Student: What surface does this 66-residue minibinder cover on its target, a SnoaL-like domain-containing protein from Parvularculaceae?

The target is: MCSSRRSRRSKSPNGANGSARSKGTPMRRFAIFFVSIFILAACSPDAERNGPPPAAGDNVNVVTGLMAAFNDHDADRMRDYWHPDVTWIELSGEQASTVTTSAQQLHDELVAYFEAYPTVSSSLENITVNGNYVTAVERPVWQEAGERMSQSSIVVYEIIDGKVKRFWYYPPQ

The starting binder is: PESIPELIESQSDEALEEAIEQLEEEMRQARRGGDGDDDDDRYFSLYDRILLVMLKRKLEERRRAA

In silico complex, binder last:
Amino acid sequence: MCSSRRSRRSKSPNGANGSARSKGTPMRRFAIFFVSIFILAACSPDAERNGPPPAAGDNVNVVTGLMAAFNDHDADRMRDYWHPDVTWIELSGEQASTVTTSAQQLHDELVAYFEAYPTVSSSLENITVNGNYVTAVERPVWQEAGERMSQSSIVVYEIIDGKVKRFWYYPPQ
Amino acid sequence: PESIPELIESQSDEALEEAIEQLEEEMRQARRGGDGDDDDDRYFSLYDRILLVMLKRKLEERRRAA
């Protein structure tokens, strides 16, 4: 077909031409849907007690040990750093989405993830500790279609009794 | 309304197939260097990639059970 000279193969003139309506809300984020109210039903950290807190360096070691296990793609070892009911939450604006709610679930997703993305590795920058919370900027690097990719996100880990009870990611930059 | 895994479980196989196809297409378009300022609305994180894995694994599980 001559017009496939790409005139635009897809011809979705976009941007300045405007007309391209989007095809769609990026997948609707539906796939990343925000369930803020659902998360508000989570337990209160205040109900967990504060038994003798581990030293602040111990909490940093939990987070850096977890990252080392991630970089070895060792989901079994990562699991040693989580509470059985560890909760992973993704934040976007005023919304929060609960991605996994147990160590088993998180482990199984990470196994599949490492299989799908065998080049991924990451690092933590600007680690800061405040009591039970460790915050950092995480910067993963991976390859897709032969191209190196990278981005960064603020992450907050809540550590109770030396294990991650839940963690939040802010949107990547 | 429920967690992401519960939401995925509630979807039909056709909805899962459509979601996978659309997410993969959006990720391919974004890799071509989205155009201009809209990139902020279309970039995709490692979480998005994990979500894609979750969708595919659920569909494969269902197909084996059928």

Tutor: The site spans strands, helices and loops, mixing aromatic, aliphatic and polar side chains. Every structure and outcome we discuss is computed, not measured.

Student: The start has no reliable pose, so the contacts of its R57, in helix 3, are unknown. Is the R57->L candidate worse at binding?

Tutor: Yes, it is predicted to be worse. It also lacks a reliable pose, so contacts cannot say why.

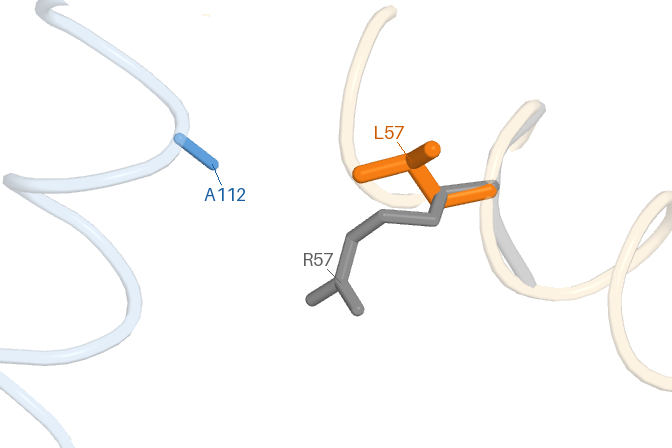
R57->L near target A112, with the old side chain gray, the new one orange and target residues blue. The close-ups each come from a single predicted structure, whose polar contacts are dashed; the text counts only contacts that most of the models share.

Student: What is the expected effect of E26->V in helix 2 with V53->A in helix 3, neither with known contacts?

Tutor: They are expected to diminish binding. The pose stays uncertain, and neither can be singled out.

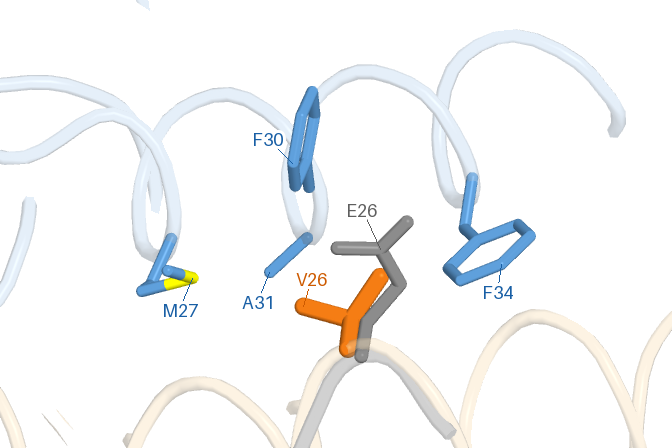
E26->V with target M27, F30, A31 and F34.

Student: Does D35->N, in a binder loop, hurt binding?

Tutor: No, predicted binding is essentially unchanged. Removing that charge leaves the pose unresolved.

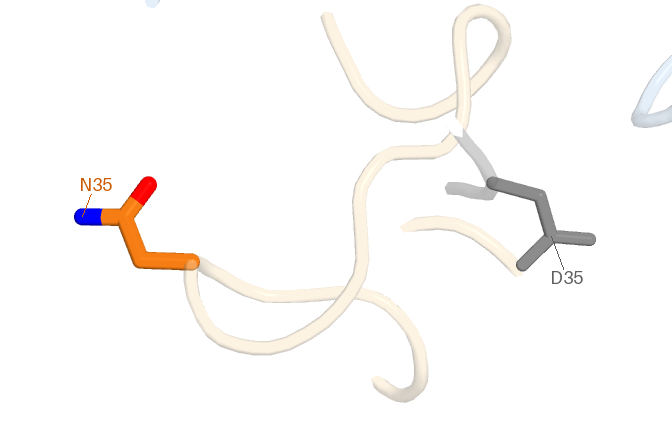
D35->N, with no target residue close enough to draw.

Student: With E18->Q in helix 2 and D48->A in helix 3, does the binder hold more tightly?

Tutor: No, computed binding is weaker, with no dependable pose to explain it. The start remains the running best.

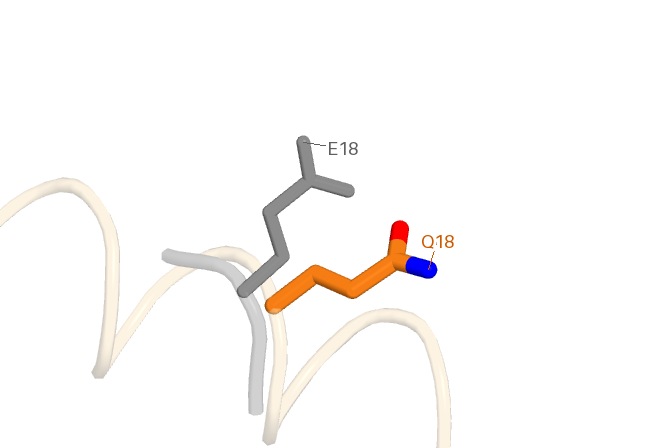
E18->Q, with no target residue nearby.

Student: Is a candidate with two loop substitutions, E2->I and Y43->K, worse than the start?

Tutor: No, it is predicted to be better and becomes the running best. A defined pose appears: binder I2 forms backbone-to-backbone hydrogen bonds with target A96 and T98, while K43 rests against target P172 and Q173. Isoleucine favors an extended backbone, which may help it pair with that strand, though either substitution could be responsible.

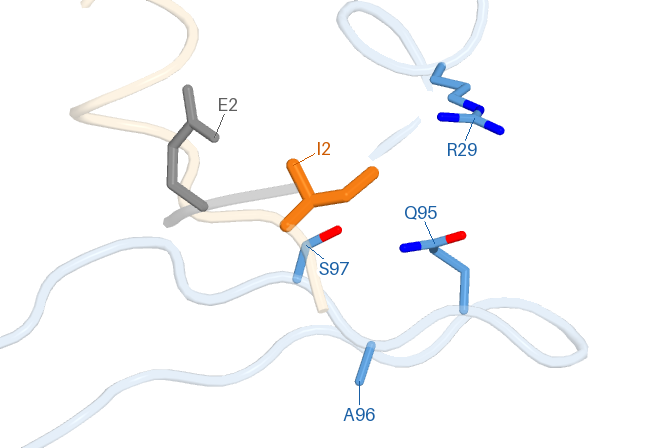
E2->I with target R29, Q95, A96 and S97.

Student: Binder I50, in helix 3, lies against target W88 and Y113. What should I expect from I50->M?

Tutor: A large predicted gain, and it is carried forward. M50 keeps both contacts and reaches target E109 and L110. The pose shifts, and binder L46 gains a backbone hydrogen bond to target Q151. The longer, flexible side chain probably fills this largely hydrophobic patch better than branched isoleucine.

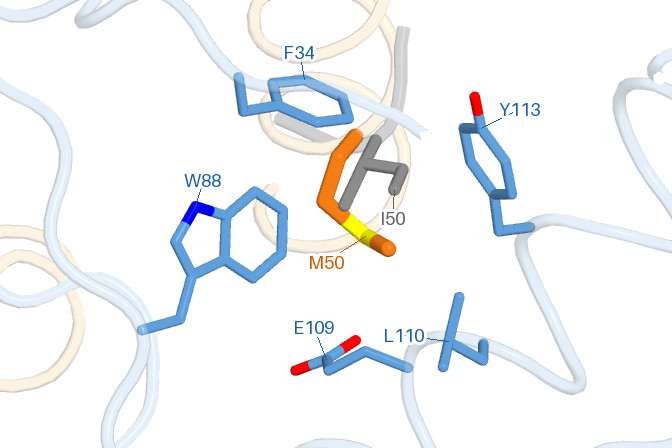
I50->M with target W88, E109, L110 and Y113.

Student: Besides its backbone bonds, I2 touches target Q95 and S97, while L7 in helix 1 touches target F30. Do I2->V and L7->E hurt?

Tutor: No, modelled binding is about the same, so neither is kept. In a shifted pose, V2 loses the packing but retains both bonds, and E7 still meets F30. The backbone pairing may matter more than that packing.

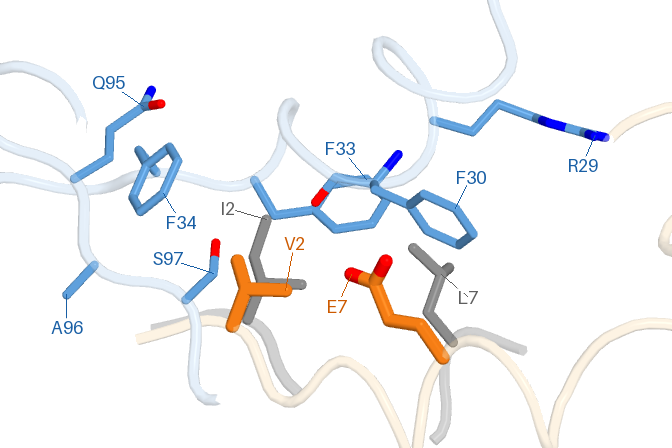
I2->V and L7->E with target F30, Q95, A96 and S97.

Student: Binder P1 grazes target A96. R49, in helix 3, contacts target Y117 and W142 and forms a salt bridge with E144. Do P1->V and R49->W tighten binding?

Tutor: No, predicted binding is far weaker. V1 sits against A96 and W49 touches arginine's three partners, but the salt bridge goes, as do binder L46's contacts with target Y113 and Q151. A rigid indole may fit poorly among those aromatics, although the pair leaves the cause open.

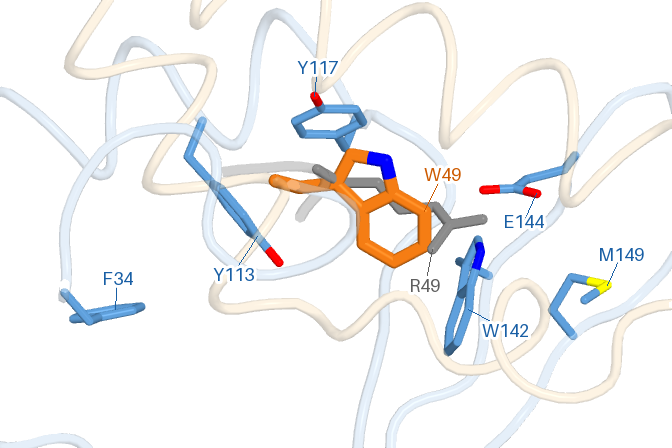
R49->W with target Y113, Y117, W142 and E144.

Student: Binder E26 only brushes target R28, and loop residue R42 has no lasting contact. Is the E26->D, R42->I candidate worse than the running best?

Tutor: No, it is predicted to be equivalent and is not adopted. The pose moves, but D26 and I42 merely skim R28, probably too lightly to matter.

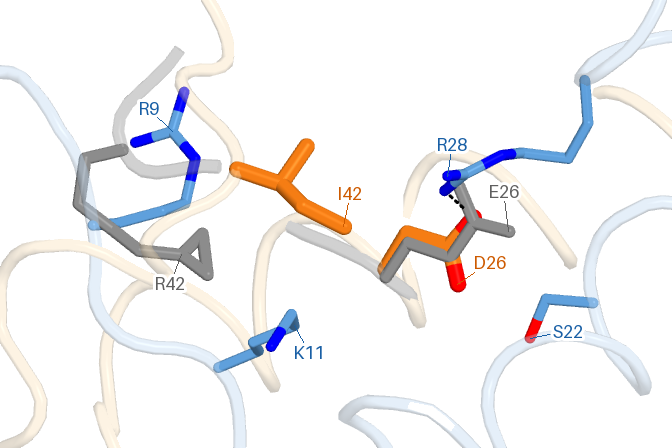
E26->D and R42->I with target R9, K11, S22 and R28.

Student: In helix 3, L46 touches target Y113, P140 and W142 and bonds to Q151, while M54 touches target V99 and E109. What is expected of L46->F with M54->P?

Tutor: Binding is expected to fall sharply, and no reliable pose remains. Proline lacks the amide hydrogen a helix needs, so it may distort helix 3. Phenylalanine could also crowd its neighbors.

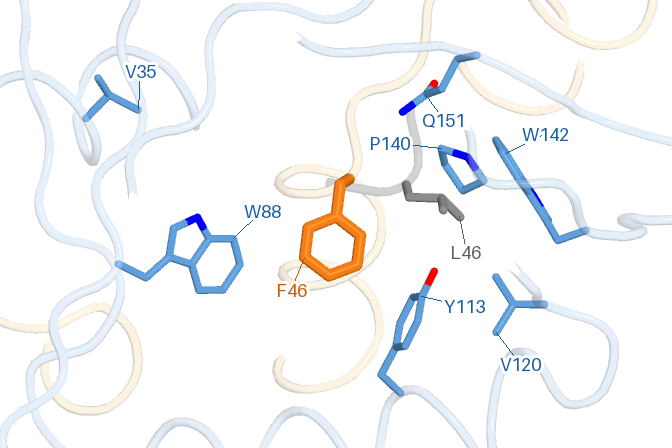
L46->F with target Y113, P140, W142 and Q151.

Student: P1 grazes target A96, and binder E18 has no steady partner. Do P1->A and E18->Q hurt?

Tutor: No, computed binding is essentially unchanged, and the running best stands. A1 still grazes A96 and Q18 finds no partner, suggesting both are peripheral.

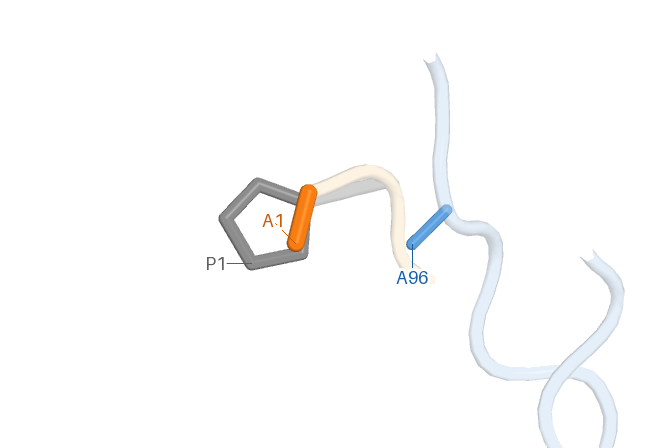
P1->A beside target A96.

Student: Binder R57 now lies against target D108 and A112 and forms a salt bridge with E109, while L7 touches target F30. Does the L7->R, R57->Y candidate bind more tightly?

Tutor: No, it is predicted to bind much more weakly, and its pose becomes uncertain. Tyrosine cannot supply a positive charge to that acidic patch, which is a plausible cause, but R7 may contribute.

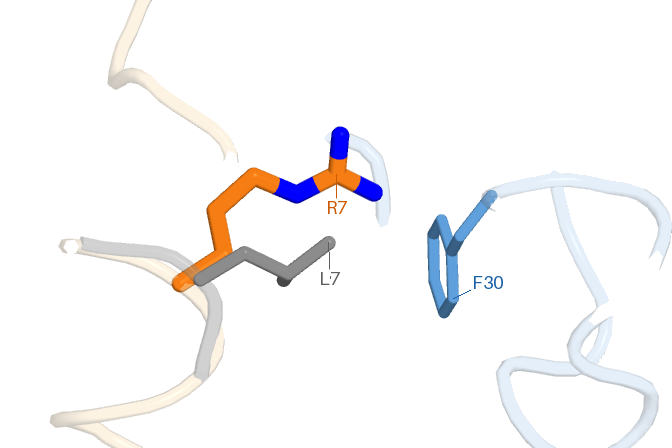
L7->R with target F30, overlaid on the earlier pose.

Student: M50 contacts target W88, E109, L110 and Y113, and its neighbor L51 brushes target A31. Is M50->I with L51->M worse?

Tutor: Yes, far worse in the prediction. I50 reaches only W88 and Y113, and M51 has no stable contact. As the pose shifts, binder L46 loses its bond to target Q151, and V53 leaves target Y113. Since I50->M alone helps so much, undoing it is the likely cause.

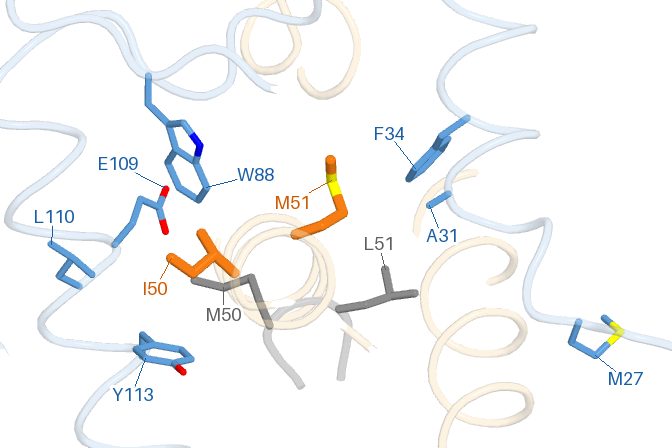
M50->I and L51->M with target A31, W88, E109, L110 and Y113.

Student: L7 touches target F30, and V53 sits against target A112 and Y113. What effect should L7->K with V53->M have?

Tutor: They are expected to diminish binding greatly. K7 only skims target V35, M53 trades Y113 for target A116, and binder I2 loses both strand bonds. Either substitution might push the binder out of register.

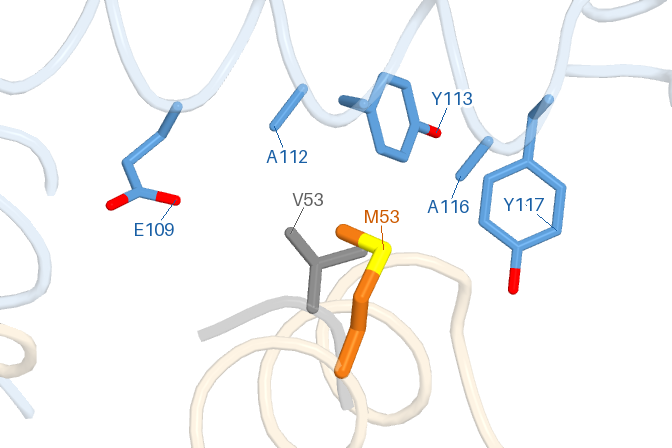
V53->M with target A112, Y113 and A116.

Student: E26 brushes target R28, while R49 touches target Y117 and W142 and pairs with E144. Do E26->F and R49->M hurt?

Tutor: No, they are predicted to help, and both are kept. F26 has no steady contact, but M49 nestles against target Y113, Y117 and W142, with a backbone hydrogen bond to Y117. The pose shifts, bringing binder M27 onto target E144 and binder R31 onto target E147 and M149. The salt bridge and L46's contacts with Y113 and Q151 disappear, as with tryptophan, so those losses alone cannot explain that earlier result. Flexible methionine may suit the aromatic cluster better, though its effect is not isolated.

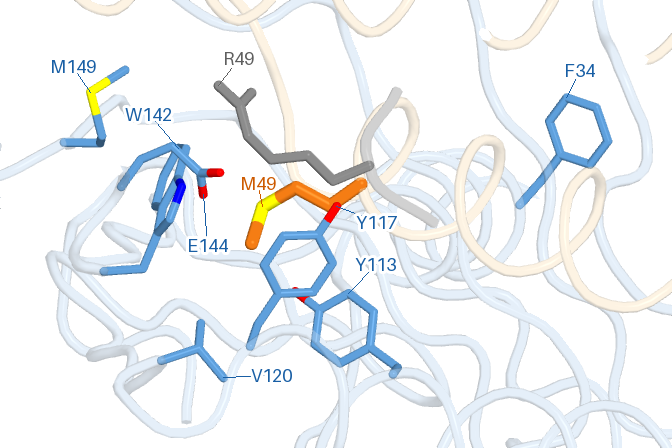
R49->M with target Y113, Y117, W142 and E144.

Student: Binder D39, in a loop, has no regular partner, and M50 still has its four. Do D39->S and M50->A give tighter binding?

Tutor: No, modelled binding is far weaker. S39 stays unengaged, and A50 touches only target W88 and Y113. The binder shifts, gaining backbone bonds from F44 and L46 to target Q151 but losing I2's strand bonds. Alanine, like isoleucine, seems too short to span the patch.

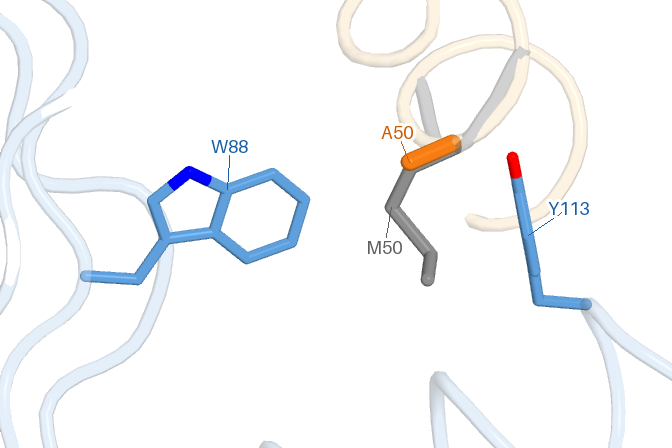
M50->A with target W88 and Y113.

Student: L46 now touches only target P140, and binder D48 has no consistent contact. Is the L46->Q, D48->E candidate worse?

Tutor: No, it is predicted to be better and becomes the running best. Q46 lies against target Y113 and P140 and hydrogen bonds to Y113 and E138, while E48 stays unengaged. In the shifted pose, binder F44 meets target W142, and R31 leaves target A145 and E147 to form a salt bridge with E144, which binder M27 no longer touches. Glutamine's amide plausibly satisfies polar groups that leucine cannot, but E48 may share the credit.

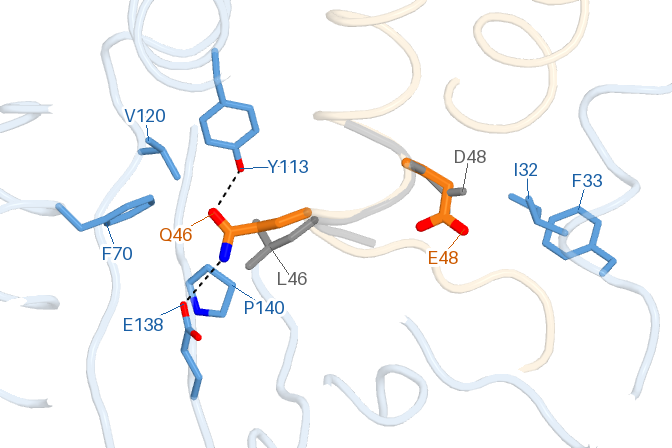
L46->Q and D48->E with target F70, Y113, E138 and P140.

Student: P1 still only grazes target A96. What is the expected effect of P1->M?

Tutor: Essentially none is expected, so it is not kept. M1 settles against target A96 and S97, and a shift brings binder L7 onto target F34. Extra contact at a chain end apparently adds little.

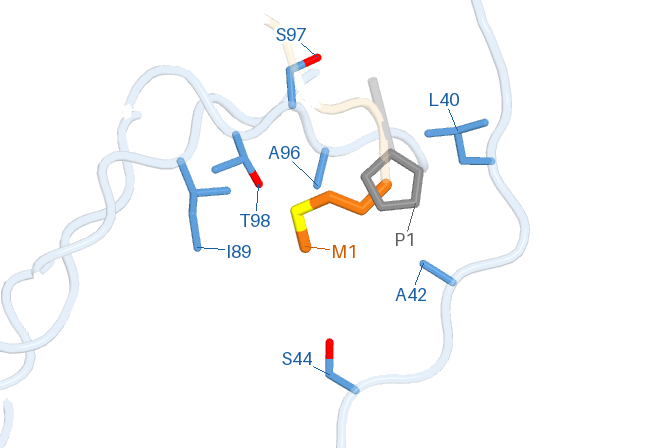
P1->M with target A96, S97 and T98.

Student: Which design is best overall?

Tutor: The one carrying E2->I, E26->F, Y43->K, L46->Q, D48->E, R49->M and I50->M. It is predicted to bind far better than the start, with a confidently modelled interface.

Its sequence is: PISIPELIESQSDEALEEAIEQLEEFMRQARRGGDGDDDDDRKFSQYEMMLLVMLKRKLEERRRAA

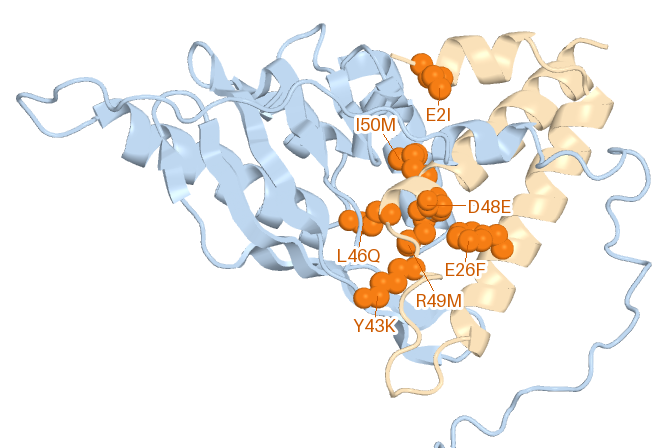
The final complex, with the target pale blue, the binder pale orange and side chains that differ from the start as orange spheres.

Student: So what does this target want from a binder?

Tutor: The predictions favor an N-terminal segment whose backbone pairs with target A96 and T98, here through I2 and I4, together with a closely fitted helix 3. The clearest preference is methionine at binder position 50, reaching across target W88, E109, L110 and Y113. Paired substitutions suggest a flexible hydrophobic residue at 49, against target Y113, Y117 and W142, and a hydrogen-bonding amide at 46, toward target Y113 and E138. Around these, binder K43 meets target P172 and Q173, V53 and M54 add nonpolar packing, and R31 and R57 pair with target E144 and E109, respectively.

The predictions disfavor shorter side chains at 50 and replacing R57. Less certainly, because each comes with another substitution, they argue against bulky aromatics at 46 or 49, resizing V53, a positive charge at 7 and proline within helix 3.